Client: The site poses a mixed chemical problem. Phe59 and Phe61 offer greasy aromatic surface, Ser64 and Ser65 want polar partners, Asp68 and Glu72 carry negative charge, and the chain start at Met1 to Ala3 exposes backbone. One binder face has to satisfy all of these. The target is an MSMEG_0570 family protein from Prosthecobacter, and the binder is a nanobody whose residues are numbered sequentially. Every structure and every verdict here is computed, resting on how a structure prediction model scored the interface; nothing is measured.

Target sequence: MPAVHYTVELPDGTRRQCYSPSTVIHDHFKKGEVMPMKDFITRSRTALNAASERVRQRFGFACSSAMDQLSEIEGWGRSYPADQTVRIISL

Starting binder, our first baseline: DVQLVESGGGLVQPGGSLRLSCAASGDISSIFDMGWYRQAPGKQRELVATISKRGYTNYADSVKGRFTISRDNAKNTVYLQMNSLRPEDTAVYYCNALSFSWDEDFQAYWGQGTLVTVSS

The two are predicted to dock like this:
């Protein structure tokens, strides 16, 4: 699988497609999981930094796509209350 | 396979500007990052800048504020605008693309390079 797309549902019911350059994302989320926005951001940061590091280890440079997705997710933390929930719709 | 073709290199005076272009063709659907590296004589190849499909950028500290990477996804082309050029920027500049492969292997593709010379 060349890339991992996964879909989440934000607290207002909006669904967003997210991207990881590595299947490592499957180690951090499960389909159907529900978690507070704060936890979603923390786990996303861990997962996407790990994905970027796999690229760095093989090719010697950071993965801008992983950092792009993390920046977007962190932006959601400024738009939604930290205690409201995110659901993993597909993965 | 992916083919990368650079253009825009040349000779420029210190303080001048150049714009490099790199067009990607072939099996481009799995490319996720594009960027620029450079190699000066006697030195190792070094990162200059990378950009995601959505425009997220990463720069080497040595070029921040002077170089700007951009990307036109409709043309599958990445650009490097180089301003305030210094003799230390003299190098062969290589376009790079990262593509996913089926076994979680990432594949890197490189262009043949374009020479930038900054000299009086």

Client: The first mutant pairs S52V in CDR2 with N96G in CDR3. How does it fare?

Consultant: It comes out behind in the prediction, so the baseline stays. In the baseline, binder Ser52 packs against target Ser64, Ser65 and Asp68 and hydrogen-bonds to Asp68, while Asn96 packs on Phe61. The mutant gets no reliable placement, so its new contacts can't be read. Valine can't replace serine's hydrogen bond, which may contribute, but the glycine replacement is tested alongside it.

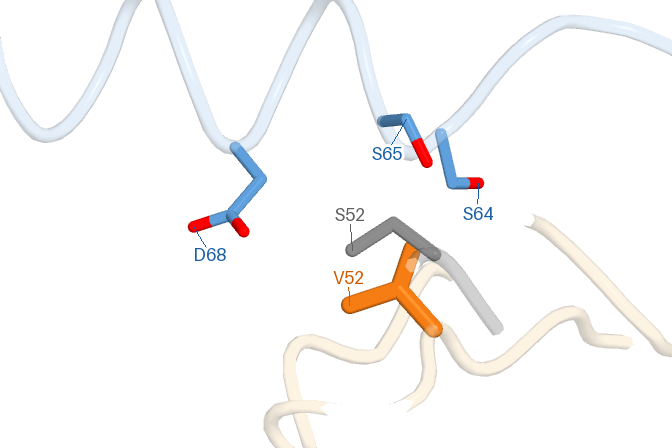
S52V on the binder, with the old side chain in gray, the new one in orange and target residues Ser64, Ser65 and Asp68 in blue. Each close-up shows one of several predicted models, with close polar atoms joined by dashes; some don't hold up in repeat predictions, and the text doesn't count them.

Client: What about S52L together with S101A in CDR3?

Consultant: The modelled interface deteriorates, and the baseline is kept. Ser52 has the same role as before; Ser101 has no steady target contact to lose. The model again fails to settle on a pose. Leucine is bulkier than serine and can't hydrogen-bond through its side chain, a plausible but unproven reason.

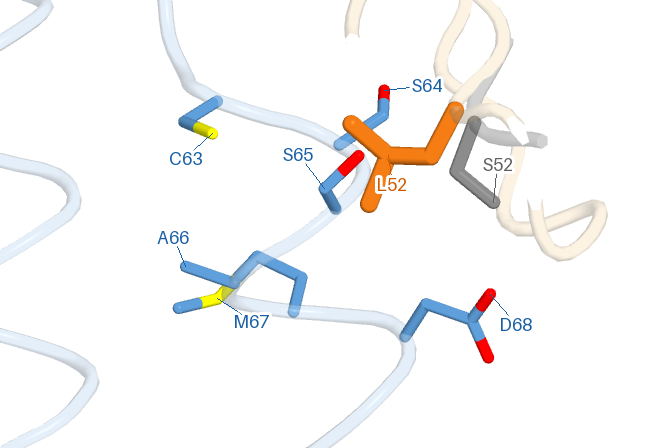
S52L laid onto the earlier design's pose, near target residues Ser64, Ser65 and Asp68.

Client: Next, T50F in CDR2 with D105N in CDR3?

Consultant: This mutant also falls behind in the prediction and isn't carried forward. Thr50 hydrogen-bonds to target Ser64, whereas Asp105 makes no steady contact. The replacements' own contacts remain unknown for want of a dependable pose. Phenylalanine is much larger than threonine, which may be hard to accommodate here.

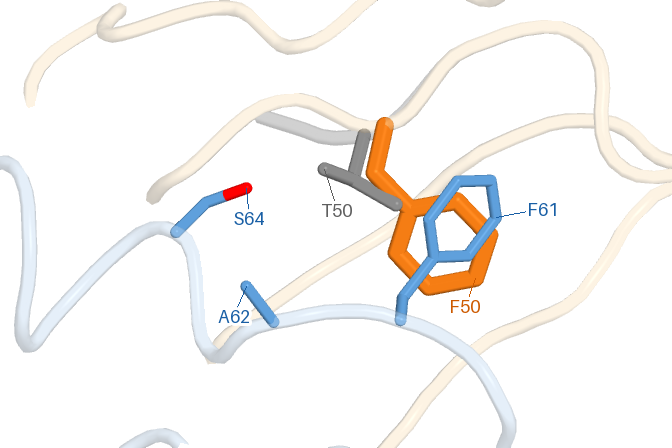
T50F on the binder, near target residues Phe61, Ala62 and Ser64.

Client: And R54N in CDR2 with E104D in CDR3?

Consultant: Behind the baseline once more, so nothing changes. Arg54 packs on target Asp68 and forms salt bridges with Asp68 and Glu72; Glu104 contributes a hydrogen bond from its backbone to Arg58. The mutant's pose is too uncertain to show what replaces them. Asparagine has no positive charge to offer the two acids, a likely handicap, though E104D may share the blame.

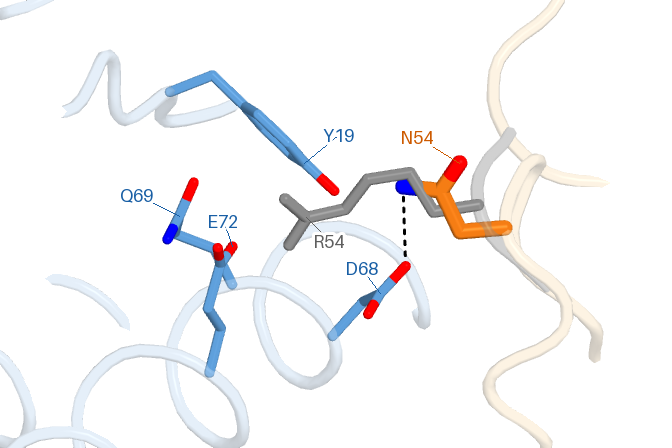
R54N on the binder, near target residues Asp68 and Glu72.

Client: Now two CDR3 replacements, F100V and F106H?

Consultant: The modelled interface improves by a large margin, and this mutant becomes the baseline. Phe100 had packed on target Pro2 and Ala3; Val100 only grazes Ala3. Phe106 had packed on Val55, Arg58 and Phe59. His106 instead packs on Ala3, Pro21 and Phe59, and hydrogen-bonds to Tyr19 and the backbone of Met1; its own backbone also pairs with Met1's.

The whole pose shifts. Asp105 gains a hydrogen bond to Met1's backbone and Glu104 a backbone pairing with Ala3, while Thr50 loses Ser64. Histidine's polarity probably suits the exposed chain start, but the two replacements aren't separated.

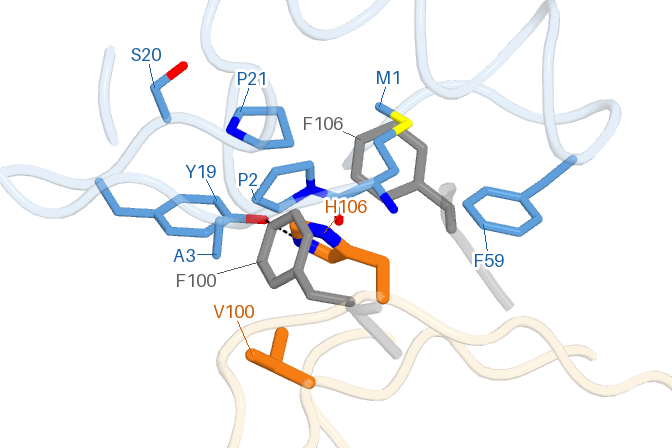
F106H and F100V on the binder, near target residues Met1, Pro2, Ala3, Tyr19, Pro21 and Phe59.

Client: From that baseline, how does S52Y with A108H in CDR3 do?

Consultant: It comes out far behind in the prediction and is dropped. Ser52 still packs on target Ser64, Ser65 and Asp68 and hydrogen-bonds to Asp68; Ala108 packs on Phe59 and Phe61. No trustworthy pose emerges for the mutant. Tyrosine is far larger than serine and may not fit, but A108H could equally be responsible.

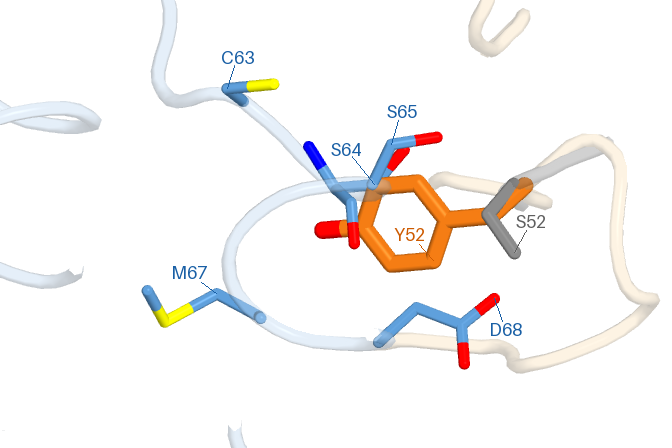
S52Y laid onto the earlier design's pose, near target residues Ser64, Ser65, Met67 and Asp68.

Client: Then four at once: F32I in CDR1, S52R and R54K in CDR2, and L98H in CDR3?

Consultant: The modelled interface deteriorates badly, so the baseline holds. There, Phe32 packs on target Tyr19 and Ser65, Ser52 and Arg54 both engage Asp68, Arg54 also reaches Glu72, and Leu98 packs on Phe59 and Phe61. The mutant's arrangement is unresolved. Histidine is more polar than leucine against two phenylalanines, one possible cause among four.

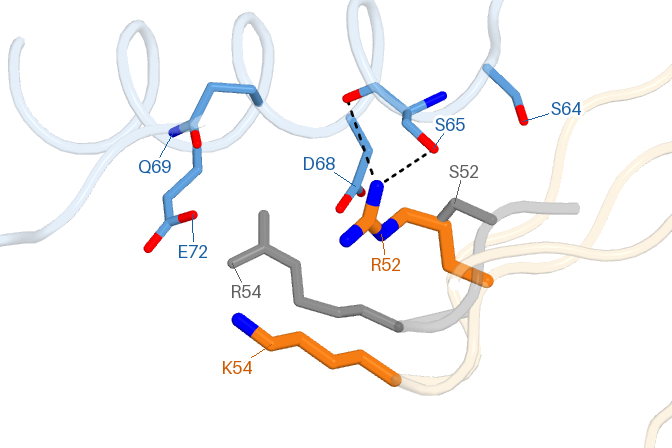
S52R and R54K on the binder, near target residues Ser64, Ser65, Asp68 and Glu72.

Client: How about D105E and A108L, both in CDR3?

Consultant: This one is behind in the prediction, and the baseline remains. Here the pose is readable. Glu105 keeps Asp105's hydrogen bond to the backbone of target Met1 and adds packing on Pro2; Leu108 covers Phe59 and Phe61 just as Ala108 did. Tyr37 even gains hydrogen bonds to the backbones of Gly60 and Ala62, while Trp110 loses its packing on Phe61. These contacts don't explain the drop.

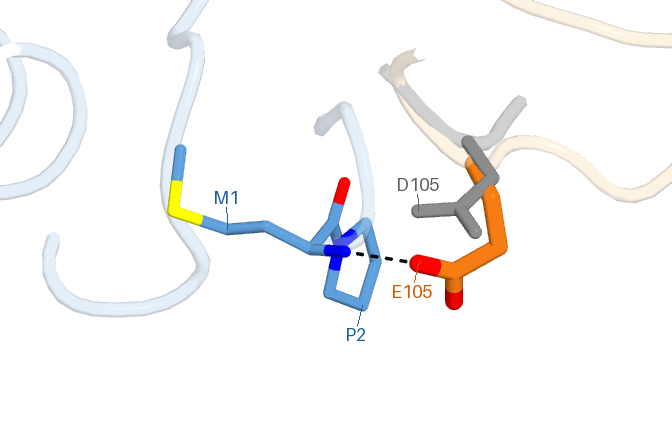
D105E on the binder, near target residues Met1 and Pro2.

Client: And N58I in CDR2 combined with L98F, E104H and D105E in CDR3?

Consultant: The mutant comes out ahead in the prediction and becomes the baseline. Asn58 had no steady contact; Ile58 packs on target Ser64 and Met67. Phe98 keeps Leu98's packing on Phe59 and Phe61 and adds Val55. Glu105 retains the Met1 backbone hydrogen bond and gains a salt bridge with Arg58, a sensible match of opposite charges.

His104, by contrast, gives up Glu104's backbone pairing with Ala3 and hydrogen bond to His5, merely skimming Met1 and Pro2. The gain belongs to the set, not to any one replacement.

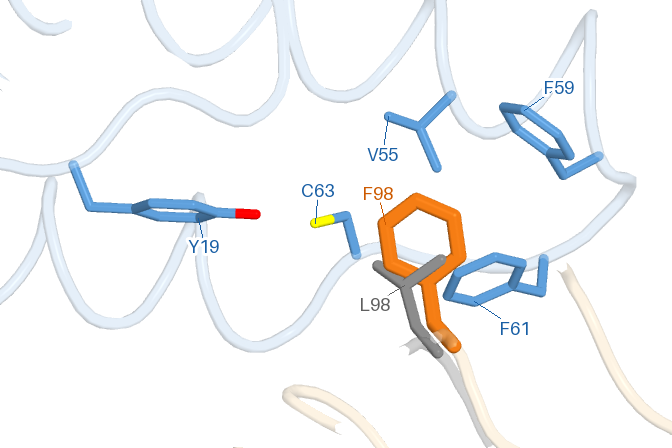
L98F on the binder, near target residues Val55, Phe59 and Phe61.

Client: What do S101D and H106L do in CDR3?

Consultant: They leave the mutant far behind in the prediction, so the baseline stands. Ser101's backbone pairs with that of target Ala3, and Asp101 has no steady contact. His106 hydrogen-bonds to the backbones of Met1 and Pro21 and packs on Met1, Pro2, Ala3 and Phe59. Leu106 keeps packing on Phe59, adds Pro21, and meets Met1 only backbone to backbone. Leucine's side chain can't hydrogen-bond, which probably hurts, though S101D clouds the reading.

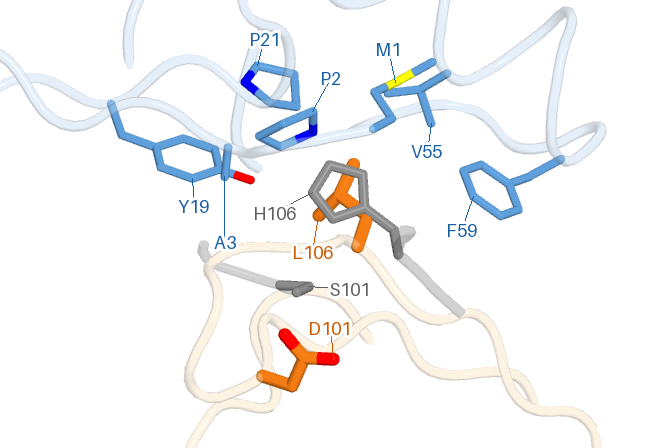
H106L and S101D on the binder, near target residues Met1, Ala3, Pro21 and Phe59.

Client: Next, Y56F in CDR2 with A108L in CDR3?

Consultant: The modelled interface improves greatly, giving a new baseline. Tyr56 packs on target Met67, Asp68 and Ser71; Phe56 keeps all three and adds Ser64. Leu108 touches the same Phe59 and Phe61 as Ala108, with a larger nonpolar side chain that may cover them better. Thr50 trades its Ser64 contacts for packing on Phe61 and a hydrogen bond to Ala62's backbone. Which replacement matters more is unresolved.

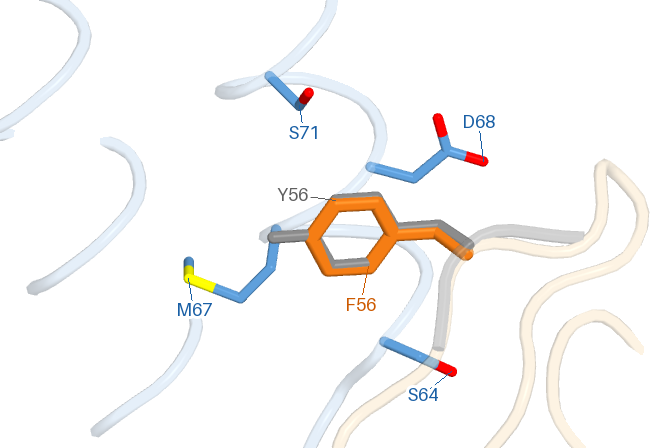
Y56F on the binder, near target residues Ser64, Met67, Asp68 and Ser71.

Client: Now D33F in CDR1, I51L in CDR2, and S101F and E105D in CDR3?

Consultant: It lands far behind in the prediction, and the baseline is unchanged. Asp33 hydrogen-bonds to the side chains and backbones of target Ser64 and Ser65. Ile51 and Ser101 contribute backbone hydrogen bonds to Ser64 and Ala3, and Glu105 holds Met1 and Arg58. The mutant has no pose firm enough to compare. Phenylalanine can't supply Asp33's hydrogen bonds, a probable factor among four.

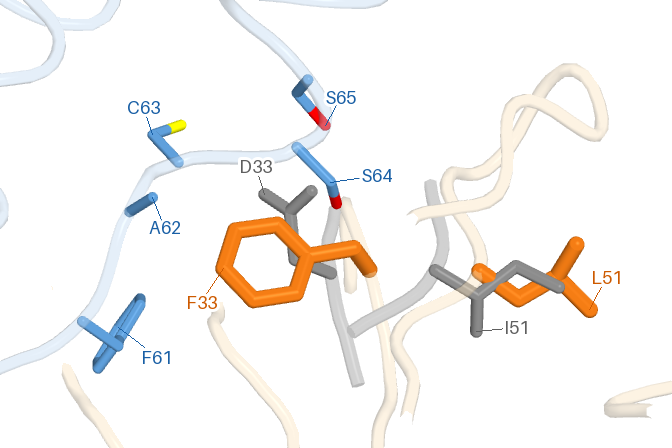
D33F and I51L on the binder, near target residues Phe61, Ser64 and Ser65.

Client: And S52N, R54K, F98L and L108W?

Consultant: The modelled interface deteriorates sharply, so the baseline persists. Asn52 keeps the hydrogen bond to target Asp68 but loses packing there and its backbone bond to Ser64. Lys54 preserves both salt bridges, with Asp68 and Glu72, but not the packing on Asp68. Leu98 abandons Val55, Phe59 and Phe61 for a glancing touch on Tyr19, and Trp108 retains Phe61 but not Phe59. Lost cover over the aromatic patch is a reasonable suspect, not a proven one.

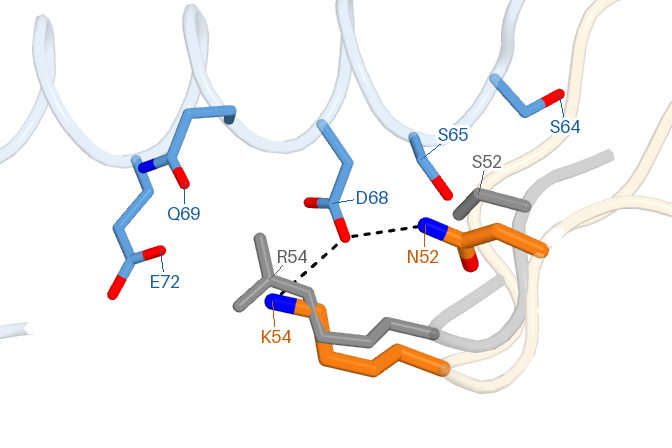
S52N and R54K on the binder, near target residues Ser64, Ser65, Asp68 and Glu72.

Client: How does D33L fare with T50Q, N96W and E105F?

Consultant: Far behind the baseline in the prediction, which therefore stays put. Leu33 packs on target Phe61 and Cys63 but loses every hydrogen bond Asp33 made to Ser64 and Ser65. Gln50 keeps the bond to Ala62's backbone and adds Ser64, while Trp96 still packs on Phe61. Phe105 packs on Met1 and Pro2 but surrenders the Arg58 salt bridge. Losing two acidic side chains probably costs more than the new packing returns.

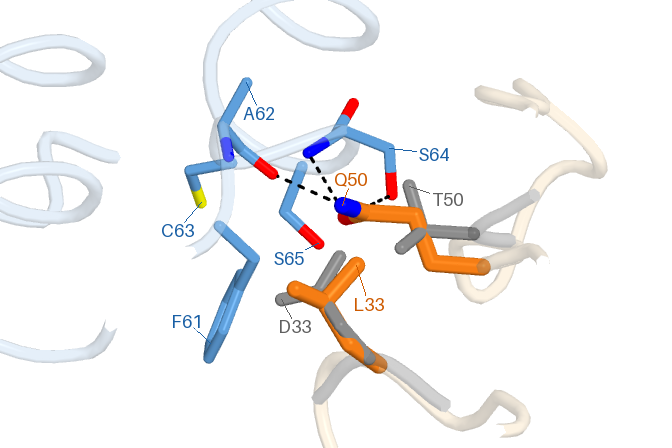
D33L and T50Q on the binder, near target residues Phe61, Ala62, Cys63, Ser64 and Ser65.

Client: And D33F with only H104L beside it?

Consultant: Again the mutant is far behind in the prediction, with no change of baseline. Asp33 has the same hydrogen bonds to target Ser64 and Ser65 at stake, whereas His104 barely meets Met1 and Pro2. The mutant's pose can't be trusted in detail. Losing Asp33's polar, charged side chain is the likelier cause, though H104L isn't excluded.

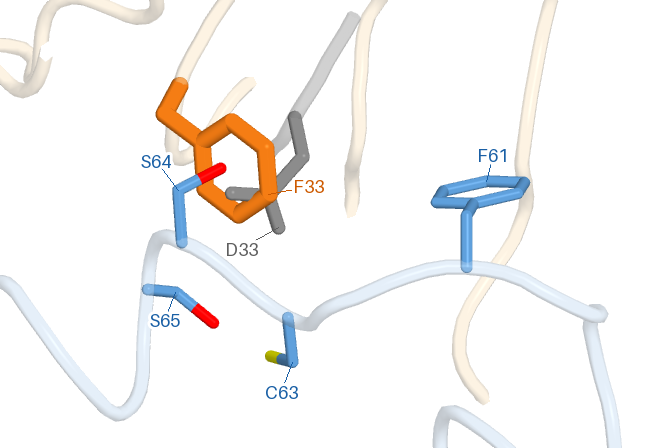
D33F on the binder, near target residues Phe61, Ser64 and Ser65.

Client: What of N96L and H106W in CDR3?

Consultant: The modelled interface is much worse, and the baseline survives. Leu96 loses Asn96's packing on target Phe61. Trp106 keeps the hydrogen bonds to the backbones of Met1 and Pro21 and spreads over more residues, including Val55 and Arg58. Tyr37 loses its bond to Ala62's backbone. More contact at position 106 doesn't bring a better result, and the contacts don't say why.

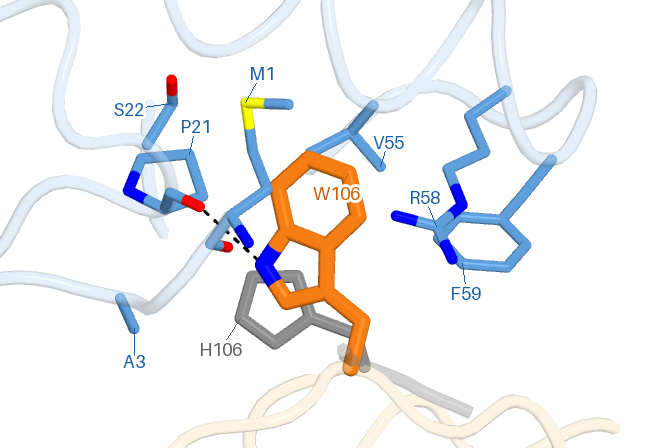
H106W on the binder, near target residues Met1, Pro21, Val55, Arg58 and Phe59.

Client: So which design stands as the overall best?

Consultant: The Y56F and A108L mutant, built on the two earlier advances, and it is predicted to be far ahead of the start.

Final binder sequence: DVQLVESGGGLVQPGGSLRLSCAASGDISSIFDMGWYRQAPGKQRELVATISKRGFTIYADSVKGRFTISRDNAKNTVYLQMNSLRPEDTAVYYCNAFSVSWDHEHQLYWGQGTLVTVSS

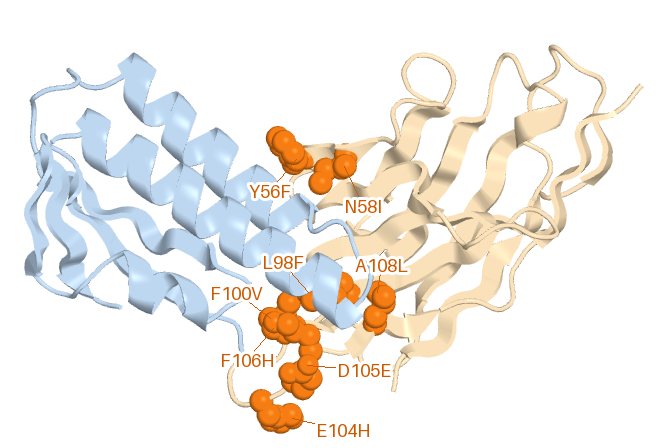
The whole final complex, with the target in pale blue, the binder in pale orange and the side chains that differ from the start as orange spheres.

Client: What, then, does this target want from a binder?

Consultant: The predictions favor a polar CDR1 and CDR2 edge beside a nonpolar CDR3 patch. Keep an acid at 33 for target Ser64 and Ser65: phenylalanine and leucine there both accompany large losses. Keep small serine at 52, where valine, leucine, tyrosine, arginine and asparagine all appear in losing mutants. Arg54 suits Asp68 and Glu72; lysine can hold the same salt bridges, but its mutants lose for reasons not isolated. Threonine at 50 is safer than phenylalanine or glutamine.

Nonpolar side chains suit 56 and 58, and phenylalanine at 98 with leucine at 108 covers Phe59 and Phe61. Leu108 loses in one background and wins in another, so its value depends on its surroundings. At 106, histidine serves the chain start better than the phenylalanine, leucine or tryptophan tried. Glu105 pairs with Arg58, though it too has a mixed history. Avoid stripping out these polar anchors for extra grease, or assuming that more contact means stronger predicted binding. Most replacements were tested in company, so these are leanings, not rules.